# Reshaping an antibody Fv against a Methanomicrobiales protein adenylyltransferase

The starting design is an antibody Fv that sits across a mostly helical face of a protein adenylyltransferase from Methanomicrobiales. The target sequence may be only one domain of that protein.

Target: MVSIAVTTIIRKGRGGEDLRRLEEHLTILRESFGVRRIGIFGSVARGEETPASDIDILVEFARGRATFQNFMSLIAYLEDLFGRKVDVVTTGGIDPYLRPYTLREVIWCEA

Starting design: VH: QVQLQESGPGLVAPSQSLSITCTVSGFSLSNYSMNWVRQPPGKGLEWLGMITRSGNTLYNSALKSRLSISKDNSKSQVFLKMNSLHTDDTARYYCARFSPHSGAYWGQGTTLTVSS VL: DIVLTQSPASLSASVGETVTITCRASGNIGILLAWYQQKQGKSPQLLVYSKSKLADGVPSRFSGSGSGTQYSLKINSLQPEDFGSYYCQHRGYLPTTFGGGTKLEIK

This is the structural model for those sequences.
Amino acid sequence: MVSIAVTTIIRKGRGGEDLRRLEEHLTILRESFGVRRIGIFGSVARGEETPASDIDILVEFARGRATFQNFMSLIAYLEDLFGRKVDVVTTGGIDPYLRPYTLREVIWCEA
Amino acid sequence: QVQLQESGPGLVAPSQSLSITCTVSGFSLSNYSMNWVRQPPGKGLEWLGMITRSGNTLYNSALKSRLSISKDNSKSQVFLKMNSLHTDDTARYYCARFSPHSGAYWGQGTTLTVSS
Amino acid sequence: DIVLTQSPASLSASVGETVTITCRASGNIGILLAWYQQKQGKSPQLLVYSKSKLADGVPSRFSGSGSGTQYSLKINSLQPEDFGSYYCQHRGYLPTTFGGGTKLEIK
């Protein structure tokens, strides 16, 4: 219940614009890049973003799609989309010490 | 007005190195990815590689060991270097700005001939 | 790498005819397909991107479509200025690749 109100506030702020743009591209992300789930975390998800902030992306690839080539392709695509530097982390690649915090703060794009 | 113009050496001997410069205007290289594409005489188009707006590079895997792409945002220039040239590298070389979901802009291209 | 198989390799048609050029992708690229026209001695000129969106200034007699991994460029009421070479390109999953081309000649 409490987390619903916080999520709504974040979706309306500056980070919400980034999330909405990502959601507009979900069909392409799924079909071309094999993305199963994608979301924003870090300063953007906390509402602390500045115009110069990197966008932290958490992604889960479909089976067999977590390749170096696909990963670098996704980074290039998202940097063009956002016009900013994008840091992409896979769900399996989260720093173990940060994993609980990252998973609590991530805002997943809705299907 | 977006413009791209390639300049290069024209004629180079085998085993030497190629250096081509793409000079752009009408946009900032800090905001767009840039691509290199070549076309051998009478043949199709071959993507060589790209440099992202943040400076990351990706290359055609068949040519990766011989290619280097870099840029200077302040000079509005993108650079293609290719080592160990073969006669098969004879082609027209283009720089291009395109992204997955937008239009495309191409330079006029510059011809490289690799011959003794 | 995604291979784009373009057909036919060459095509002859008369002014006023309707022609269709096809491009088949070896993997799923969704809508991320573009079509170019190239006149001899010139750089490629964008016709269609995102499968079916016309580039600015392109006549409406050109249209793009696709289903699954099969894509088509259709030219209605062929004009003399439409002869040249045509290439498909995919733009999503890197490396971006091009079809082998179709040379369109006017009878």
């Amino acid at each position: 219940m409490v987390s619903i109100a916080v999520t709504t506030i974040i979706r309306k702020g500056r980070g919400g614009e980034d999330l909405r743009r990502l959601e507009e591209h979900l069909t392409i992300l799924r079909e071309s890049f094999g993305v199963r789930r994608i979301g924003i975390f870090g300063s953007v998800a906390r509402g602390e973003e500045t115009p110069a902030s990197d966008i932290d992306i958490l992604v889960e690839f479909a089976r067999g799609r977590a390749t170096f080539q696909n990963f670098m392709s996704l980074i290039a695509y998202l940097e063009d989309l956002f016009g900013r530097k994008v840091d992409v982390v896979t769900t399996g690649g989260i720093d173990p010490y940060l994993r609980p915090y990252t998973l609590r703060e991530v805002i997943w794009c809705e299907a | 007005q977006v413009q791209l113009q390639e300049s290069g050496p024209g004629l180079v001997a085998p085993s030497q190195s190629l250096s081509i410069t793409c000079t752009v205007s009408g946009f900032s290289l800090s905001n767009y990815s840039m691509n290199w594409v070549r076309q051998p005489p009478g043949k199709g188009l071959e993507w060589l590689g790209m440099i992202t707006r943040s400076g990351n590079t990706l290359y055609n895997s068949a040519l990766k060991s011989r290619l280097s792409i870099s840029k200077d945002n302040s000079k509005s220039q993108v650079f293609l270097k290719m080592n160990s040239l073969h006669t098969d590298d004879t082609a027209r070389y283009y720089c291009a700005r395109f992204s997955p979901h937008s239009g495309a802009y191409w330079g006029q291209g510059t011809t490289l001939t690799v011959s003794s | 790498d995604i291979v784009l198989t373009q057909s036919p390799a060459s095509l002859s048609a008369s002014v006023g005819e309707t022609v269709t050029i096809t491009c088949r992708a070896s993997g799923n690229i969704g809508i991320l397909l573009a079509w170019y026209q190239q006149k001899q001695g010139k750089s490629p000129q964008l016709l269609v991107y995102s499968k079916s969106k016309l580039a600015d200034g392109v006549p409406s007699r050109f249209s793009g479509s696709g289903s699954g991994t099969q894509y088509s460029l259709k030219i209605n009421s062929l004009q003399p200025e439409d002869f040249g070479s045509y290439y498909c390109q995919h733009r999503g999953y890197l490396p971006t690749t091009f079809g082998g081309g179709t040379k369109l000649e006017i009878k």

All structures here are computed, and every verdict on binding comes from a predicted rating of the interface, not a measurement. Numbering is sequential along each chain, and binder residues are marked VH or VL.

In CDR-H2, VH T52 and L58 rest on target A76 and M72, while VH R53 and S54 reach target E79 and the G83–R84 loop. In CDR-H3, VH S99, P100 and H101 cover target Y77, D80 and L81. VL N28 and L32 meet target E31 and I28, VL Y93 lies against target N70, and the VL L94 backbone hydrogen-bonds to target Q69 and S73. This design is the first lead, and each candidate is built from and compared with the current lead.

## VH L58A and VL L32M

VH L58 touches target M72, and VL L32 touches target I28. What happens with alanine and methionine in their places?

Prediction: Predicted binding is unchanged, and the lead stays. VH A58 has no lasting contact, while VL M32 keeps target I28 and adds Y77. Either both changes matter little or they offset each other.

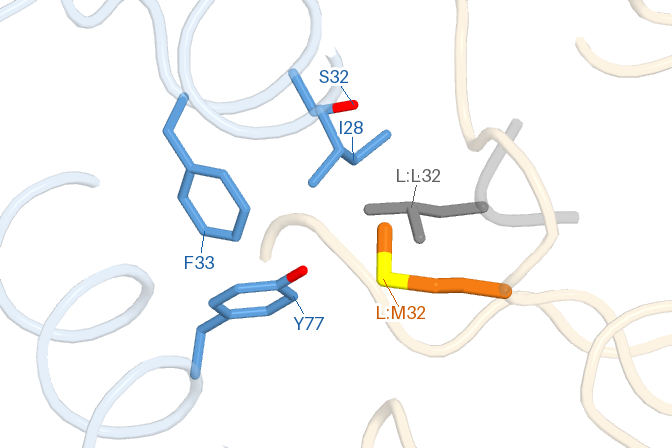
VL L32M near target I28, S32, F33 and Y77, with the old side chain gray, the new one orange and target residues blue. Throughout, dashed lines are the polar contacts of just the one model drawn; the text follows the consensus of the predictions, so the two can differ.

## VL L32P/Y93E

VL L32 rests on target I28 and VL Y93 on target N70. How do proline and glutamate fare?

Prediction: The candidate badly underperforms in silico and is dropped. It cannot be placed reliably on the target. Proline may distort CDR-L1, or glutamate may bring charge to a poorly solvated spot.

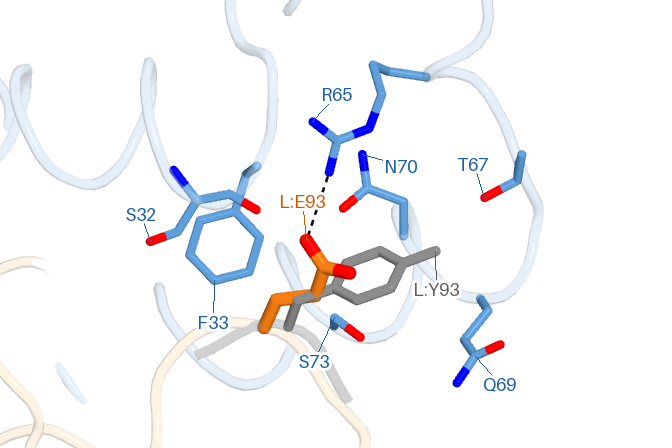
VL Y93E near target S32, F33, R65, Q69, N70 and S73.

## VH N56R and VL Y93L

VH N56 has no lasting contact, and VL Y93 touches target N70. What do arginine and leucine do here?

Prediction: Predicted binding is improved, and both changes enter the lead. VH R56 lies against target M72, and VL L93 meets target F33. VL L32 also reaches F33, and hydrogen bonds join the VL I29 backbone to target S32 and VH R53 to the target R84 backbone. VL N28 loses target E31. Better nonpolar packing is a plausible cause, though neither change can be credited alone.

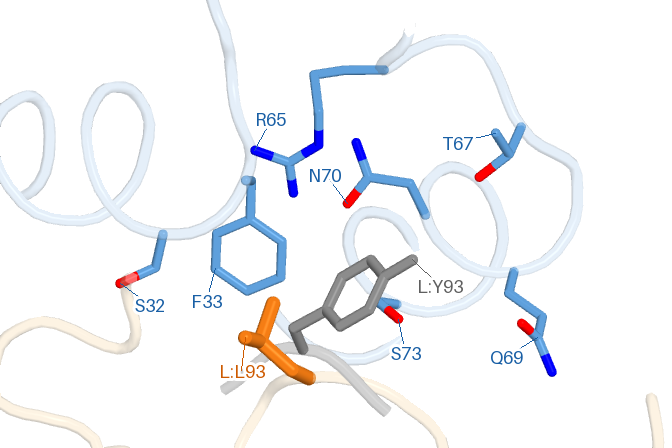
VL Y93L near target S32, F33, R65, Q69, N70 and S73.

## VL I31T/L32A

VL I31 touches target I28, and VL L32 now covers target I28, S32 and F33. What if both become smaller?

Prediction: The pair is predicted to impair binding severely and is discarded. No dependable binding mode emerges, probably because threonine and alanine offer too little nonpolar surface to target I28 and F33.

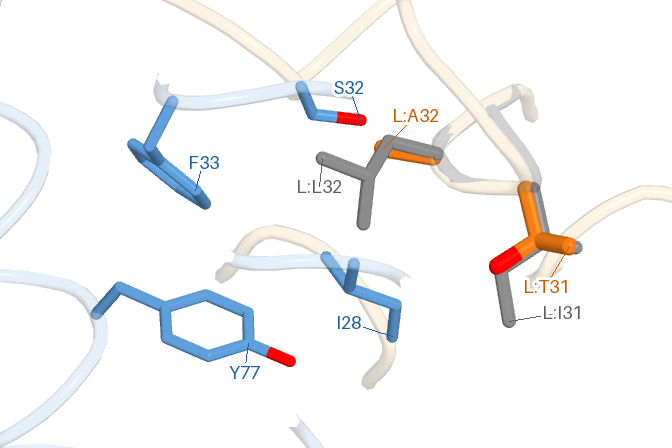
VL I31T/L32A laid onto the lead's pose, near target I28, S32, F33 and Y77.

## VL L32W/G92W

VL L32 covers target I28, S32 and F33, while VL G92 grazes target F33 and S73. How does tryptophan at both positions compare?

Prediction: Predicted binding is sharply reduced, so the lead holds. The Fv's placement becomes uncertain. Two large rings may be more than this space can take.

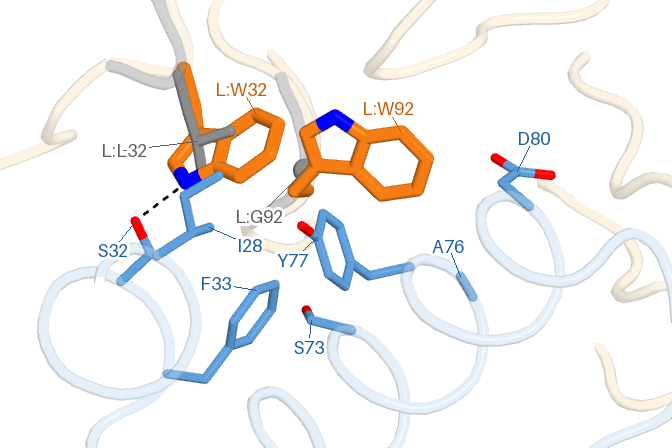
VL L32W/G92W near target I28, S32, F33, S73 and Y77.

## VL I29L/G92V

The VL I29 backbone hydrogen-bonds to target S32, and VL G92 brushes target F33 and S73. What follows from leucine and valine?

Prediction: This candidate underperforms in silico and is set aside. The hydrogen bond survives and VL V92 touches target S32 and F33, but VL L32 loses F33 and VH H101 loses target H25. The added bulk may nudge neighbours out of place.

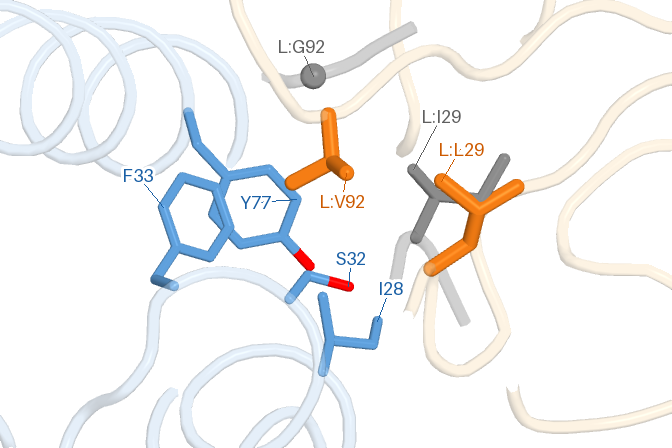
VL I29L/G92V near target I28, S32, F33 and Y77.

## VH S99D

VH S99 lies near target D80 but makes no steady contact in the current lead. What does aspartate do?

Prediction: The change is predicted to impair binding and is not kept. The pose is uncertain, but repulsion between the new carboxylate and target D80 is a likely explanation.

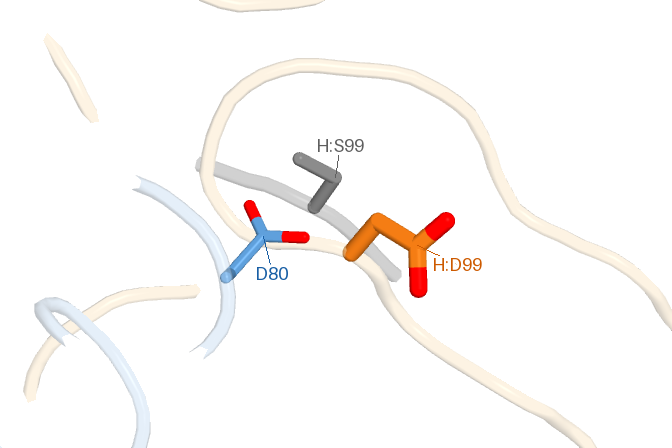
VH S99D beside target D80.

## VL I29V/L32G

VL I29 bonds through its backbone to target S32, and VL L32 rests on target I28, S32 and F33. How do valine and glycine perform?

Prediction: Predicted binding is greatly reduced, and the lead stands. The modelled complex is unreliable. Glycine removes the leucine side chain and may loosen the loop, although the valine could contribute too.

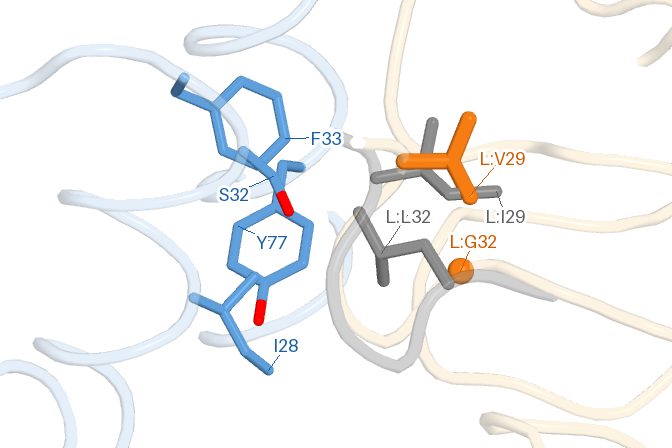
VL I29V/L32G laid onto the lead's pose, near target I28, S32, F33 and Y77.

## VH M50V and VL G92R

VH M50 lightly touches target A76, as VL G92 does target F33 and S73. What comes of valine and arginine?

Prediction: In silico the pair underperforms by a wide margin and is dropped. It finds no convincing placement. Every candidate enlarging VL G92 has lost ground, suggesting little room there, but each carries a second change.

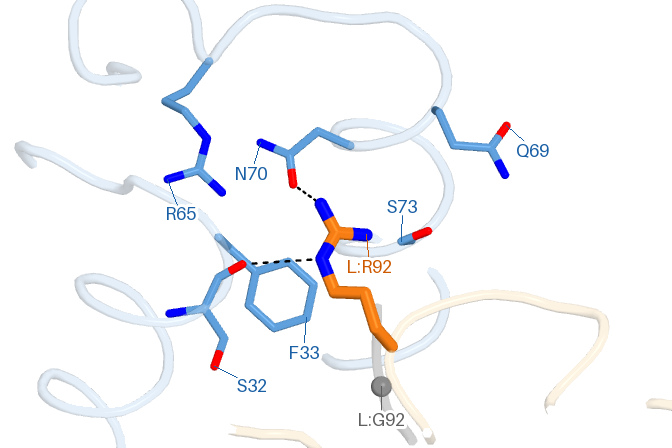
VL G92R near target S32, F33, R65, Q69, N70 and S73.

## VL G30N

VL G30 only skims target S32. What is the effect of asparagine?

Prediction: The candidate outperforms the current lead in silico and replaces it. VL N30 rests on target I28 and hydrogen-bonds to S32. VL N28 gains a hydrogen bond to target E31, VH R56 reaches target I75, and VH S99 meets target D80. The VL I29 bond to target S32 is lost, as are the VH R53 contacts with target R84. A small amide seems well matched to this partly polar helix surface.

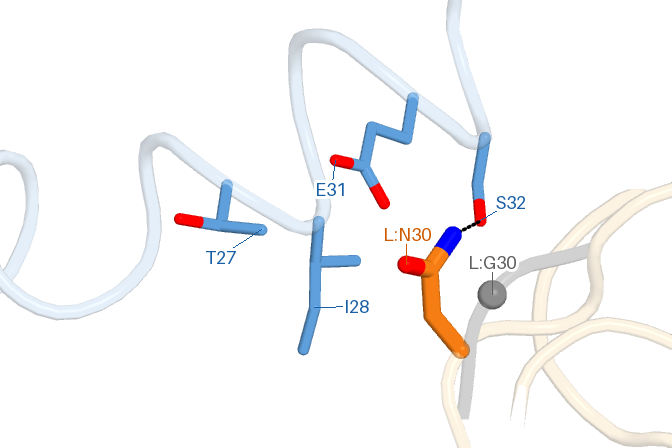
VL G30N near target T27, I28, E31 and S32.

## VH S33E and VL L94I

VH S33 has no steady partner. VL L94 rests on target S73, and its backbone bonds to target Q69 and S73. What about glutamate and isoleucine?

Prediction: Predicted binding is much reduced, with no trustworthy pose, and neither change is kept. Glutamate may be repelled by nearby target D80, or isoleucine's branch close to the backbone may disturb the hydrogen bonds.

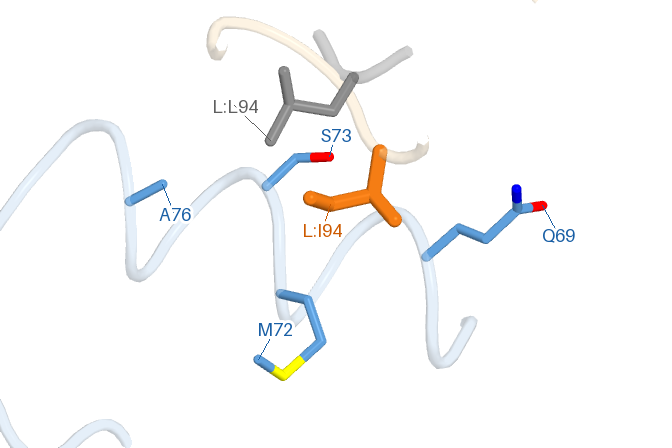
VL L94I near target Q69, M72, S73 and A76.

## VH T57G

VH T57 makes only glancing contact with target M72. What happens without its side chain?

Prediction: Glycine is predicted to impair binding, so threonine stays. VH G57 has no lasting contact. So faint a lost contact hardly explains the result, and a floppier CDR-H2 may be responsible.

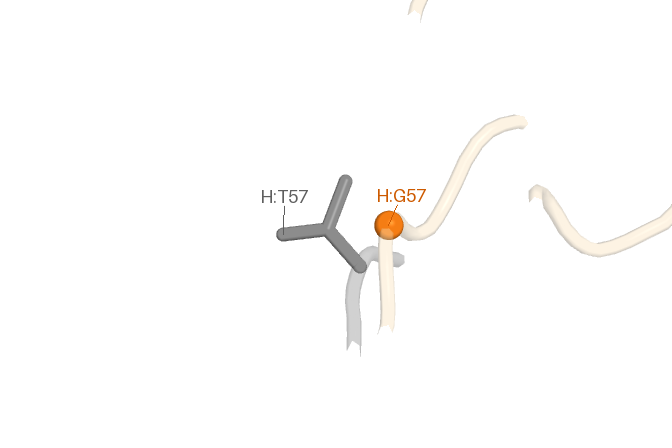
VH T57G, with no target residue close enough to be drawn.

## VH H101G

VH H101 lies against target H25 and Y77 and hydrogen-bonds to Y77. How does glycine compare?

Prediction: This single change underperforms heavily in silico and is rejected. The Fv no longer settles reliably on the target. Histidine probably anchors CDR-H3 by supplying both a ring for packing and a hydrogen-bonding group.

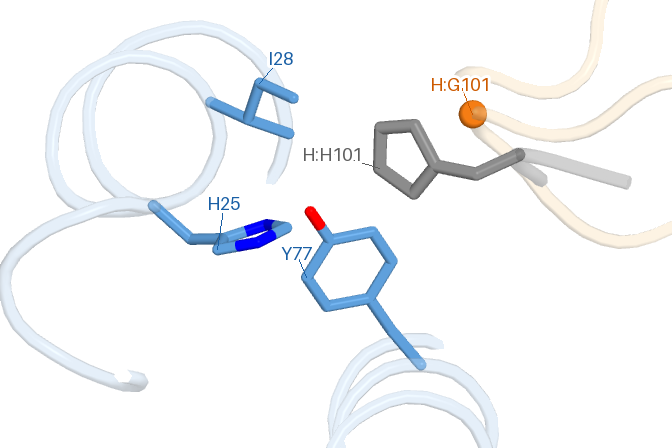
VH H101G near target H25, I28 and Y77.

## VH T52M/R53I

VH T52 touches target A76, while VH R53 rests on target G83 and bonds to its backbone. What do methionine and isoleucine bring?

Prediction: Predicted binding is greatly improved, and the pair joins the lead. VH M52 spans target M72 and A76. VH I53 lies against target E79, G83 and R84. The backbones of VH I53 and S54 hydrogen-bond to target E79, and VH N31 bonds to the target G83 backbone. VL N28 loses its bond to target E31, and VL L93 loses touch with target S32.

Methionine may fill a nonpolar patch, while removing arginine may ease repulsion from target R84 and K85. Their separate contributions are unknown.

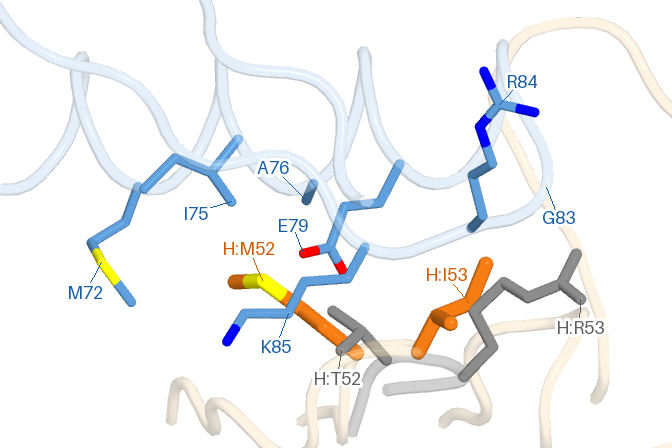
VH T52M/R53I near target M72, I75, A76, E79, G83, R84 and K85.

## VH I53V

VH I53 contacts target E79, G83 and R84, with a backbone bond to E79. What does the shorter valine do?

Prediction: Predicted binding is essentially unchanged, and isoleucine stays. VH V53 still touches target E79 and R84, without the backbone bond or the G83 contact, and VH R56 loses target M72. Either branched nonpolar residue appears adequate.

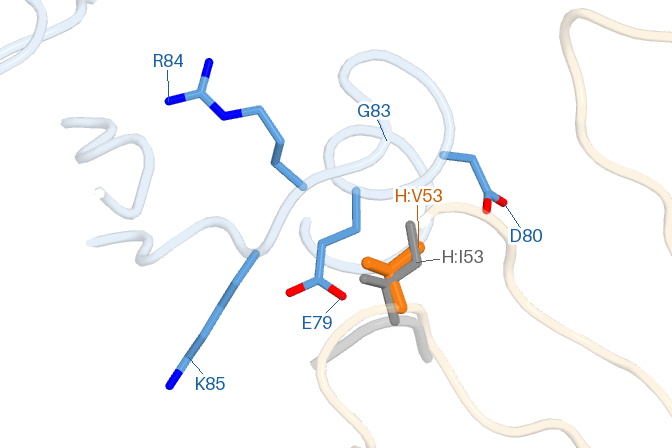
VH I53V near target E79, D80, G83, R84 and K85.

## VH R56P/L58V

VH R56 rests on target M72 and I75, and VH L58 grazes target F68 and M72. How do proline and valine fare?

Prediction: The candidate performs on a par with the current lead in silico and is not adopted. Both new residues only brush target M72, while VH H101 gains a bond to the target L81 backbone. This edge of CDR-H2 seems tolerant.

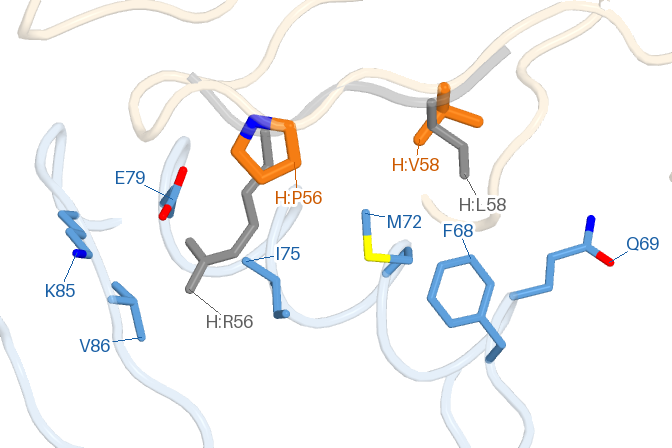
VH R56P/L58V near target F68, Q69, M72, I75 and E79.

## VH R56L

VH R56 lies across target M72 and I75. What happens with uncharged leucine?

Prediction: Predicted binding is unchanged, so arginine remains. VH L56 keeps both contacts, while VH M52 adds target I75 and VH P100 adds target D80. The positive charge is apparently dispensable here.

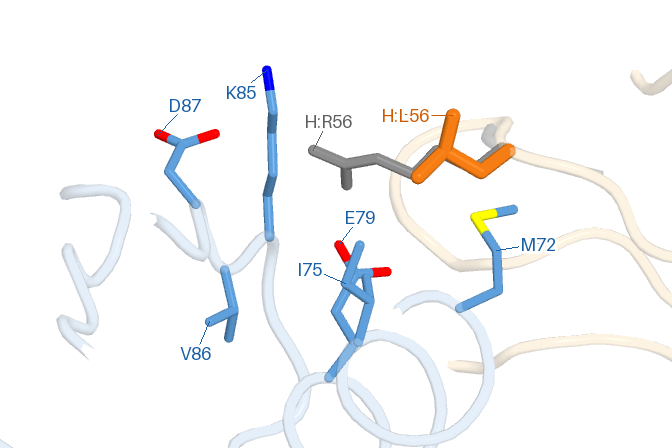
VH R56L near target M72, I75, E79, K85, V86 and D87.

## What this target wants from a binder

The best design carries VH T52M/R53I/N56R and VL G30N/Y93L. It far outperforms the starting design in silico, and its interface is modelled with confidence.

Best design: VH: QVQLQESGPGLVAPSQSLSITCTVSGFSLSNYSMNWVRQPPGKGLEWLGMIMISGRTLYNSALKSRLSISKDNSKSQVFLKMNSLHTDDTARYYCARFSPHSGAYWGQGTTLTVSS VL: DIVLTQSPASLSASVGETVTITCRASGNINILLAWYQQKQGKSPQLLVYSKSKLADGVPSRFSGSGSGTQYSLKINSLQPEDFGSYYCQHRGLLPTTFGGGTKLEIK

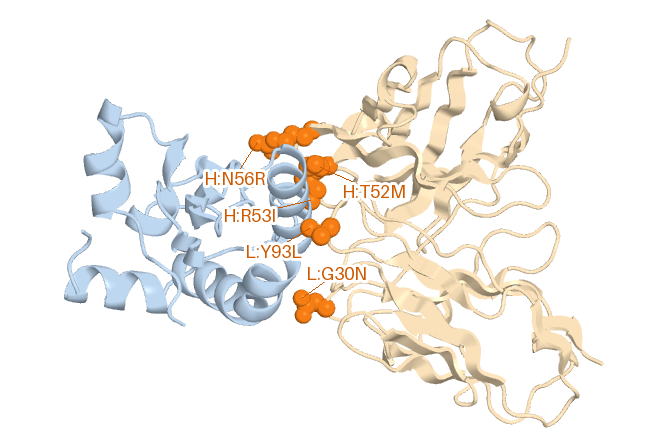
The whole final complex, with the target pale blue, the binder pale orange and side chains that differ from the start as orange spheres.

The predictions favor nonpolar cover for target M72 and A76, supplied by VH M50 and M52, alongside a branched isoleucine or valine at VH 53. Hydrogen bonds from uncharged groups surround this patch: VH S54 and the VH I53 backbone to target E79, VH S33 to target D80, and VH N31 to the target G83 backbone. VH H101, against target H25 and Y77, has the clearest support as an anchor. VH 56 and 58 look more forgiving.

On the light chain, they favor a small amide at VL 30 for target E31 and S32, leucine or perhaps methionine at VL 32 for target I28, and leucine at VL 93 for target F33. The VL L94 backbone keeps its bonds to target Q69 and S73 in the best design.

They disfavor aspartate at VH 99, beside target D80, and glycine at VH 57 or 101. With less certainty, because the changes come in pairs, they also disfavor glutamate at VH 33 or VL 93, a very small, rigid or very bulky residue at VL 32, and enlarging VL G92.